Mutating a minibinder against an HTH marR-type protein

The target is an HTH marR-type domain-containing protein from Thermoactinomycetaceae.

Target sequence: MQDQQMSHLISLFKQVVKQFHLIIREELKGFNITVPQIQVLRVLKEDGPQSLVELSKKLESSTSSLSGIVDRLEKEGLVIRQRDQKDRRVVWISLTEKCEEQFKKFPITQAQYIRKYLEKMNPADVEILIEKLEKFVEVLKEDFIEKEKE

Starting binder, the first baseline: MSKFEQYMDLLFWLTVGIEEVEEEYEELTQEEKREYKDAVMGKLSRMKKLIEELKEEGPENRELVKEAVGSFKFANEDVDTELFEKFFEEADQ

Structure prediction before any mutation:
Amino acid sequence: MQDQQMSHLISLFKQVVKQFHLIIREELKGFNITVPQIQVLRVLKEDGPQSLVELSKKLESSTSSLSGIVDRLEKEGLVIRQRDQKDRRVVWISLTEKCEEQFKKFPITQAQYIRKYLEKMNPADVEILIEKLEKFVEVLKEDFIEKEKE
Amino acid sequence: MSKFEQYMDLLFWLTVGIEEVEEEYEELTQEEKREYKDAVMGKLSRMKKLIEELKEEGPENRELVKEAVGSFKFANEDVDTELFEKFFEEADQ
């Protein structure tokens, strides 16, 4: 394999990741949502309504920082605050219908983004790509297999 | 999602978020800088806990732990550390 081919292969791996992130950042800008905001919205979608204390524990972020994020999400109409009817000291943060509609068009996980763009490729080509990458990974792992032999 | 899948997803959003800061750093408000810093630190903490949990669940996770650590190193090998040191100092003010 020529040195130019090796450099090109390495460049392709880096380009795939970089282009993927550029696309994602452009989509975030299009929805006027930041990465910290999407992380809060994701917890609310997956786990249902949360208090600030619960968000703080799950995201391991300070309540002051999360309060600012929630304030902006509420101003945008993406979340609401509601006091618990049985324990009025508890304030629940939950998604709005507006936010739920936006999530229908906006992937929130790495897997959803990968699937979104792989679906634009010929399925047969995707199968070949996966097969060749799996084979390459096998070659790289051979050192561990040989190390475990006795 | 398995713990390994959770780790990889956190790494994904970590790197997207780092690149978002790098692109928009000069336009962030002081409040936004603190929020981004806090979110980055939280993801790193959660990722560290997931690695510790994978190790505690048994030696069969050794390959997953190696893959997780390697993926983190690969994803962050080109990060502008001077920019983020400056960013974290400003976020604390």

All structures and outcomes here are computed by a structural model and have not been verified by measurement.

1. What does F12N do to the binder, whose F12 rests against target F20, I24 and Q110? Prediction: It is expected to hurt binding greatly, and the mutant has no reliable placement on the target. A small polar amide is probably a poor substitute for an aromatic ring on this largely hydrophobic patch.

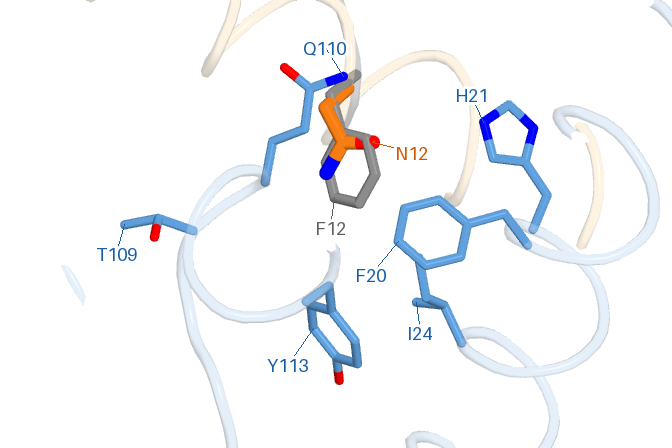
F12N laid onto the baseline pose near target F20, I24 and Q110, with the old side chain gray, the new one orange and target residues blue. Each close-up shows one of several predicted models, with close polar atoms joined by dashes; some don't hold up in repeat predictions, and the text doesn't count them.

2. What about E24S, E31P and E35Q together? Binder E24 forms a salt bridge with target K29, while E31 and E35 pair with target R72, and E35 also lies against S65 and I69. Prediction: The set is computed to be about neutral, so the baseline stays. S24 and P31 make no lasting contact, but Q35 still meets S65 and I69. These salt bridges appear dispensable, at least in this combination.

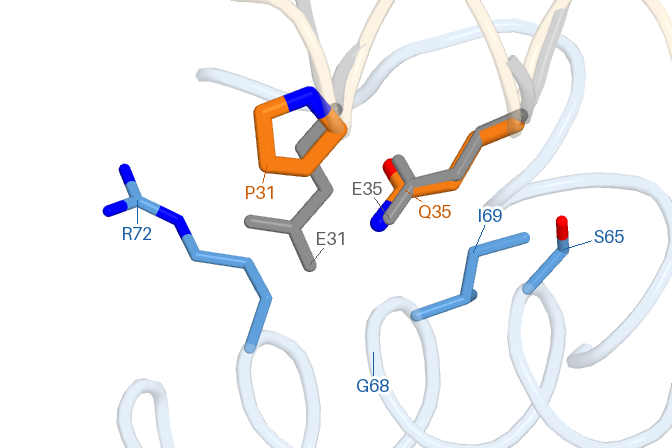
E35Q and E31P beside target S65, I69 and R72.

3. How does R34A fare, given that binder R34 only grazes target S65? Prediction: Binding is expected to stay much the same, and the mutation is not kept. A34 has no stable contact, binder V16 leaves target I24, and binder D38 loses its hydrogen bond to target S62. The arginine seems to contribute little.

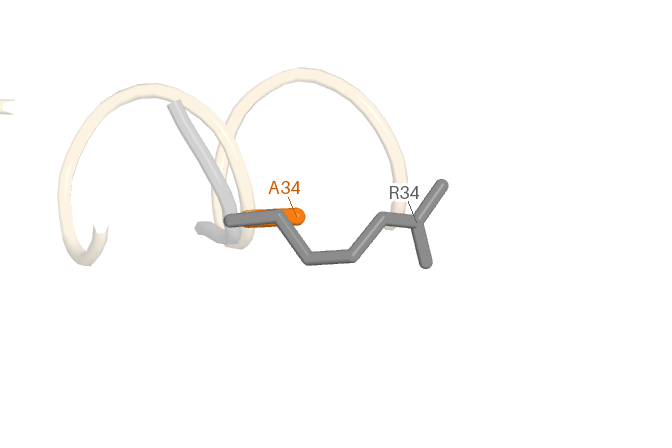
R34A, with no target residue close enough to be drawn.

4. What follows from M8L, where binder M8 just brushes target Q110? Prediction: It is predicted to impair binding severely, leaving no dependable pose. So faint a contact does not explain so large an effect.

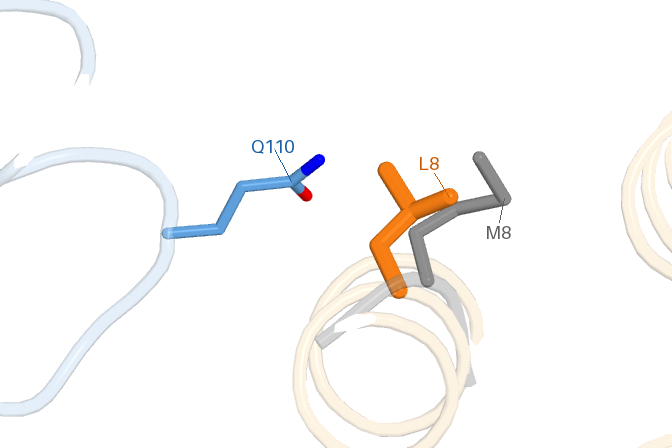
M8L laid onto the baseline pose near target Q110.

5. What if E35N replaces the binder glutamate that lies on target S65 and I69 and pairs with R72? Prediction: This is computed to be highly unfavorable, and the binding mode becomes uncertain. Glutamine also lacks the charge and was tolerated in mutant 2, so asparagine's shorter reach is the likelier cause.

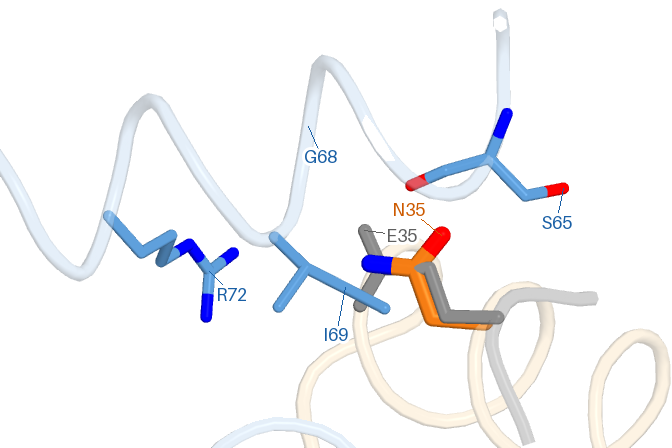
E35N near target S65, I69 and R72.

6. What comes of combining E24Y, R46V and E63W? Binder E24 pairs with target K29, and binder E63 skims target K141. Binder R46 hydrogen-bonds to the backbone of target K58 and lies along L59 and E60. Prediction: The combination is expected to hurt badly, with no trustworthy pose. Valine cannot supply arginine's reach or hydrogen bond, but either new aromatic could also be responsible.

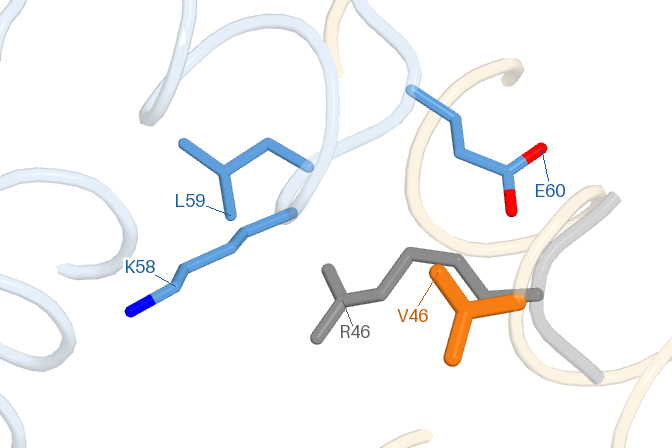
R46V laid onto the baseline pose by target K58, L59 and E60.

7. What do A39M, E63Q and K66E do together? Binder A39 contacts target P36, binder E63 skims target K141, and binder K66 rests on target F144. Prediction: They are predicted to improve binding, and this mutant becomes the baseline. M39 covers target V35 as well as P36, Q63 still skims K141, and E66 makes no lasting contact. Binder K43 gains a hydrogen bond to target Q39, while binder D9 loses one to the target Q110 backbone. Added hydrophobic packing is a plausible reason, though this mutant alone cannot separate the mutations.

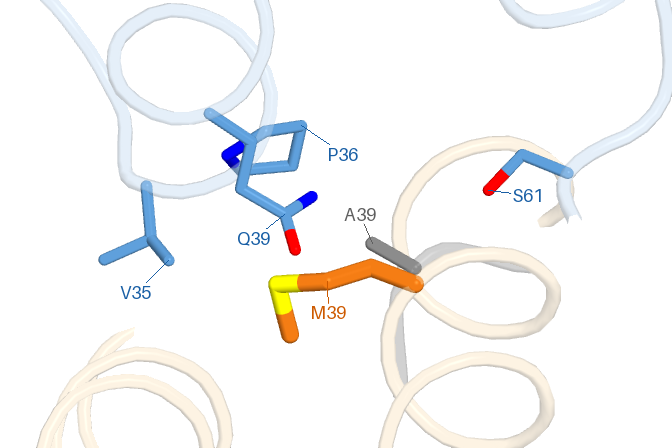
A39M beside target V35, P36 and Q39.

8. How about M1D, G17W and E35M? Binder M1 has no stable target contact, binder G17 grazes target V35, and binder E35 meets target S65, I69 and R72. Prediction: The set is computed to be strongly unfavorable, and no clear pose emerges. Tryptophan may not fit where glycine sat, and methionine removes a polar group, but neither can be singled out.

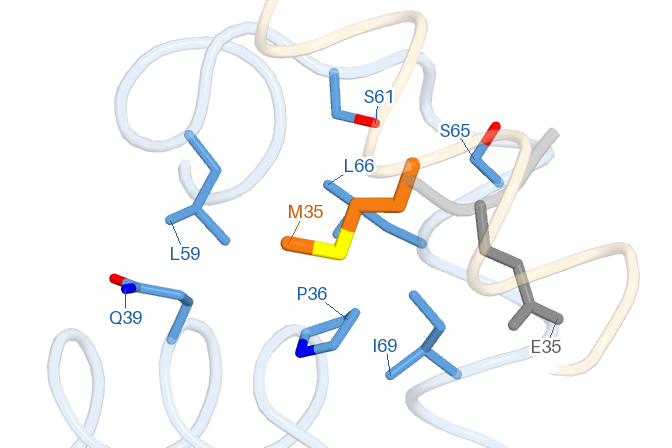
E35M among target P36, S65, L66 and I69.

9. What happens with E20P? Binder E20 lies against target R25 and V35 and hydrogen-bonds to the V35 backbone. Prediction: A large loss of binding is expected, with no well-defined complex. Proline cannot make that side-chain hydrogen bond and probably distorts the binder's first helix.

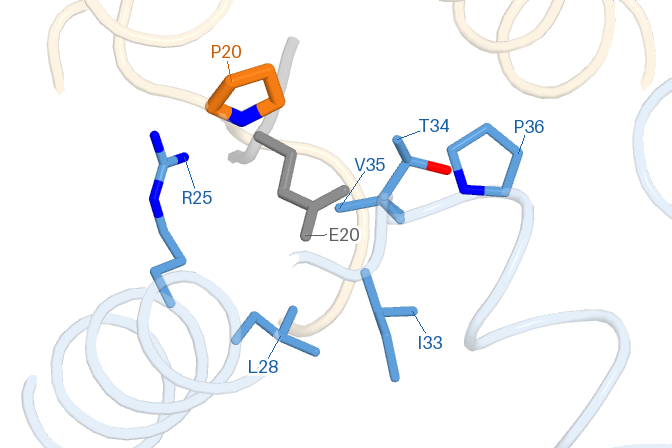
E20P near target R25, T34 and V35.

10. What does M39A do, returning the binder residue that covers target V35 and P36 to alanine while Q63 and E66 stay? Prediction: It is predicted to impair binding sharply. A39 reaches only P36, binder W13 loses target Y113, and binder E20 no longer rests on target R25 and V35. This isolates the methionine as important to the baseline, probably because it fills space over the hydrophobic patch and steadies nearby contacts.

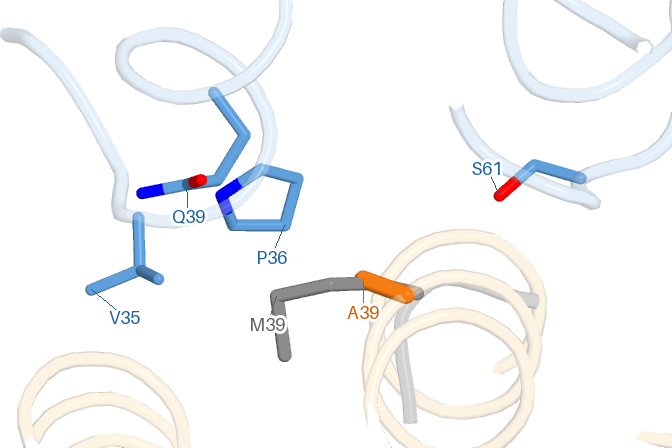
M39A beside target V35, P36 and Q39.

11. What is the effect of D38E? Binder D38 sits against target S61 and S65 and hydrogen-bonds to S65 and to the side chain and backbone of S62. Prediction: It is computed to be very unfavorable, and the mutant cannot be placed reliably. The charge is unchanged, so the extra methylene likely pushes the carboxylate out of register with the serines.

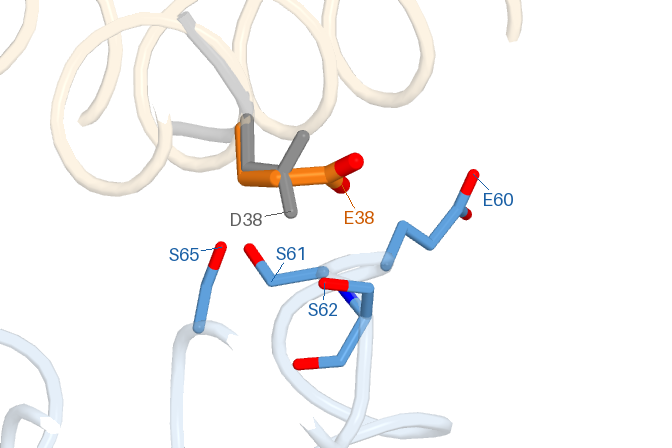
D38E laid onto the baseline pose by target S61, S62 and S65.

12. How do E31R, E35D and Q63D fare? Binder E31 and E35 pair with target R72, E35 also rests on S65 and I69, and binder Q63 skims target K141. Prediction: Together they are expected to hurt considerably. R31 hydrogen-bonds to target N32, and D63 has no stable contact. D35 keeps the R72 salt bridge but trades S65 and I69 for target T34 and P36. Binder F12, W13 and E19 lose their contacts with target I24, Y113 and R25, respectively. A shorter residue 35 may again be the trouble, although the reversed charge at 31 could contribute.

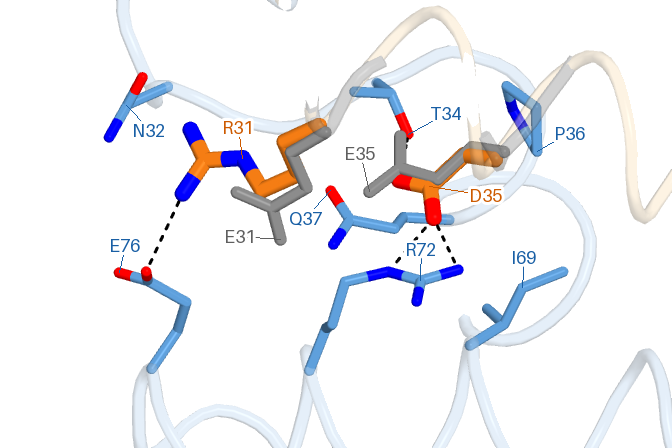
E35D and E31R near target N32, T34, P36 and R72, with the old binder laid onto the new pose.

13. What does F12I do, with binder F12 now nestled against target F20, I24, Q110 and Y113? Prediction: It is predicted to impair binding greatly. The pose shifts, I12 touches only target H21, and binder W13 loses target I108 and Y113. Taken with F12N, this suggests that the site needs the ring's size and flat shape as well as its hydrophobicity.

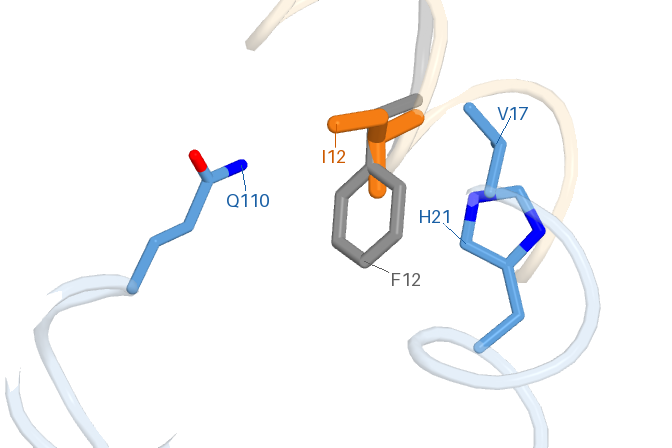
F12I near target V17, H21 and Q110, with the old binder laid onto the new pose.

14. What if E35R replaces the binder glutamate beside target S65, I69 and R72? Prediction: The mutation is computed to be strongly unfavorable, with no credible pose. Arginine is longer than glutamate or glutamine and would probably repel R72.

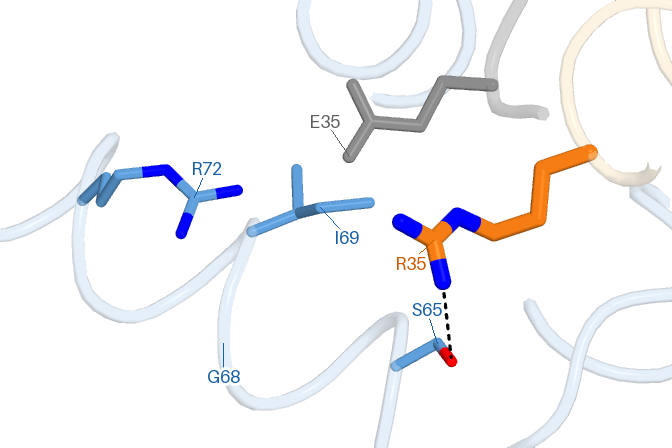
E35R near target S65, I69 and R72.

15. What comes of K43L, where binder K43 lies against target Q39 and hydrogen-bonds to it? Prediction: It is expected to help, and it joins the baseline. L43 only grazes Q39. Binder D9 gains target T109 and regains its hydrogen bond to the Q110 backbone, and binder W13 gains target R42. Meanwhile, binder W13 and V16 lose target V35, and binder E24 loses target K29. Leucine's own contact does not explain the gain, which may come from the first helix settling differently.

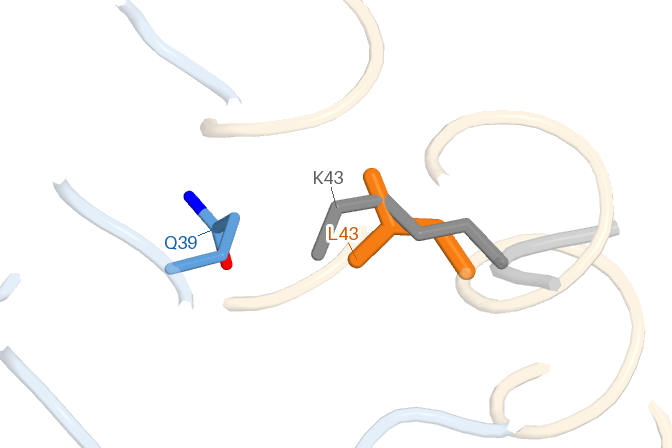
K43L beside target Q39.

The best design overall is mutant 15, which carries A39M, K43L, E63Q and K66E and is predicted to bind far better than the starting binder, with a confidently modelled interface.

Final sequence: MSKFEQYMDLLFWLTVGIEEVEEEYEELTQEEKREYKDMVMGLLSRMKKLIEELKEEGPENRQLVEEAVGSFKFANEDVDTELFEKFFEEADQ

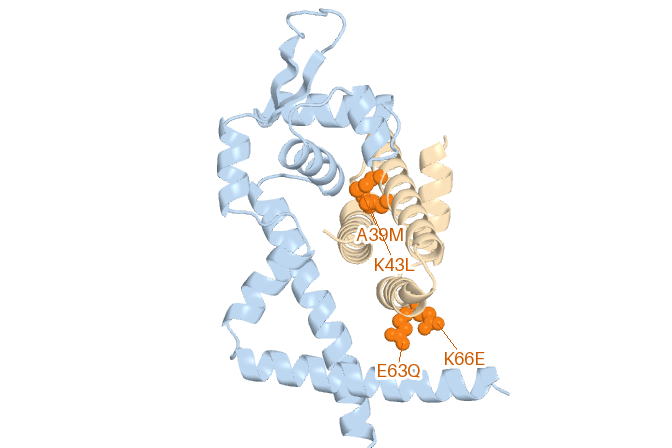
The final complex, with the target pale blue, the binder pale orange and the side chains that differ from the start as orange spheres.

What does this target want from a binder? On the binder's first helix, the predictions favor an aromatic ring at position 12, against target I24, Q110 and Y113, and E20 bonded to the target V35 backbone. Binder W13 lies among target I24, I38, Q39, R42 and I108, while binder D9, E19 and E23 meet target R42, H21 and R25, though none of these was mutated.

On the second helix, they favor methionine at 39 over target V35 and P36, a short aspartate at 38 against target S62 and S65, and leucine over lysine at 43. Position 35 appears to need a polar side chain of glutamate's length, with glutamine tolerated in combination. Binder R46 holds the target's K58 to E60 stretch, but its role was not isolated. Binder R34 and the salt bridges from E24 and E31 seem to matter less.

The predictions argue against smaller residues at 12 or 39, proline at 20, a longer acid at 38, and a shorter or positive residue at 35. They also disfavor leucine at 8, a reminder that a position with little target contact is not always free to change.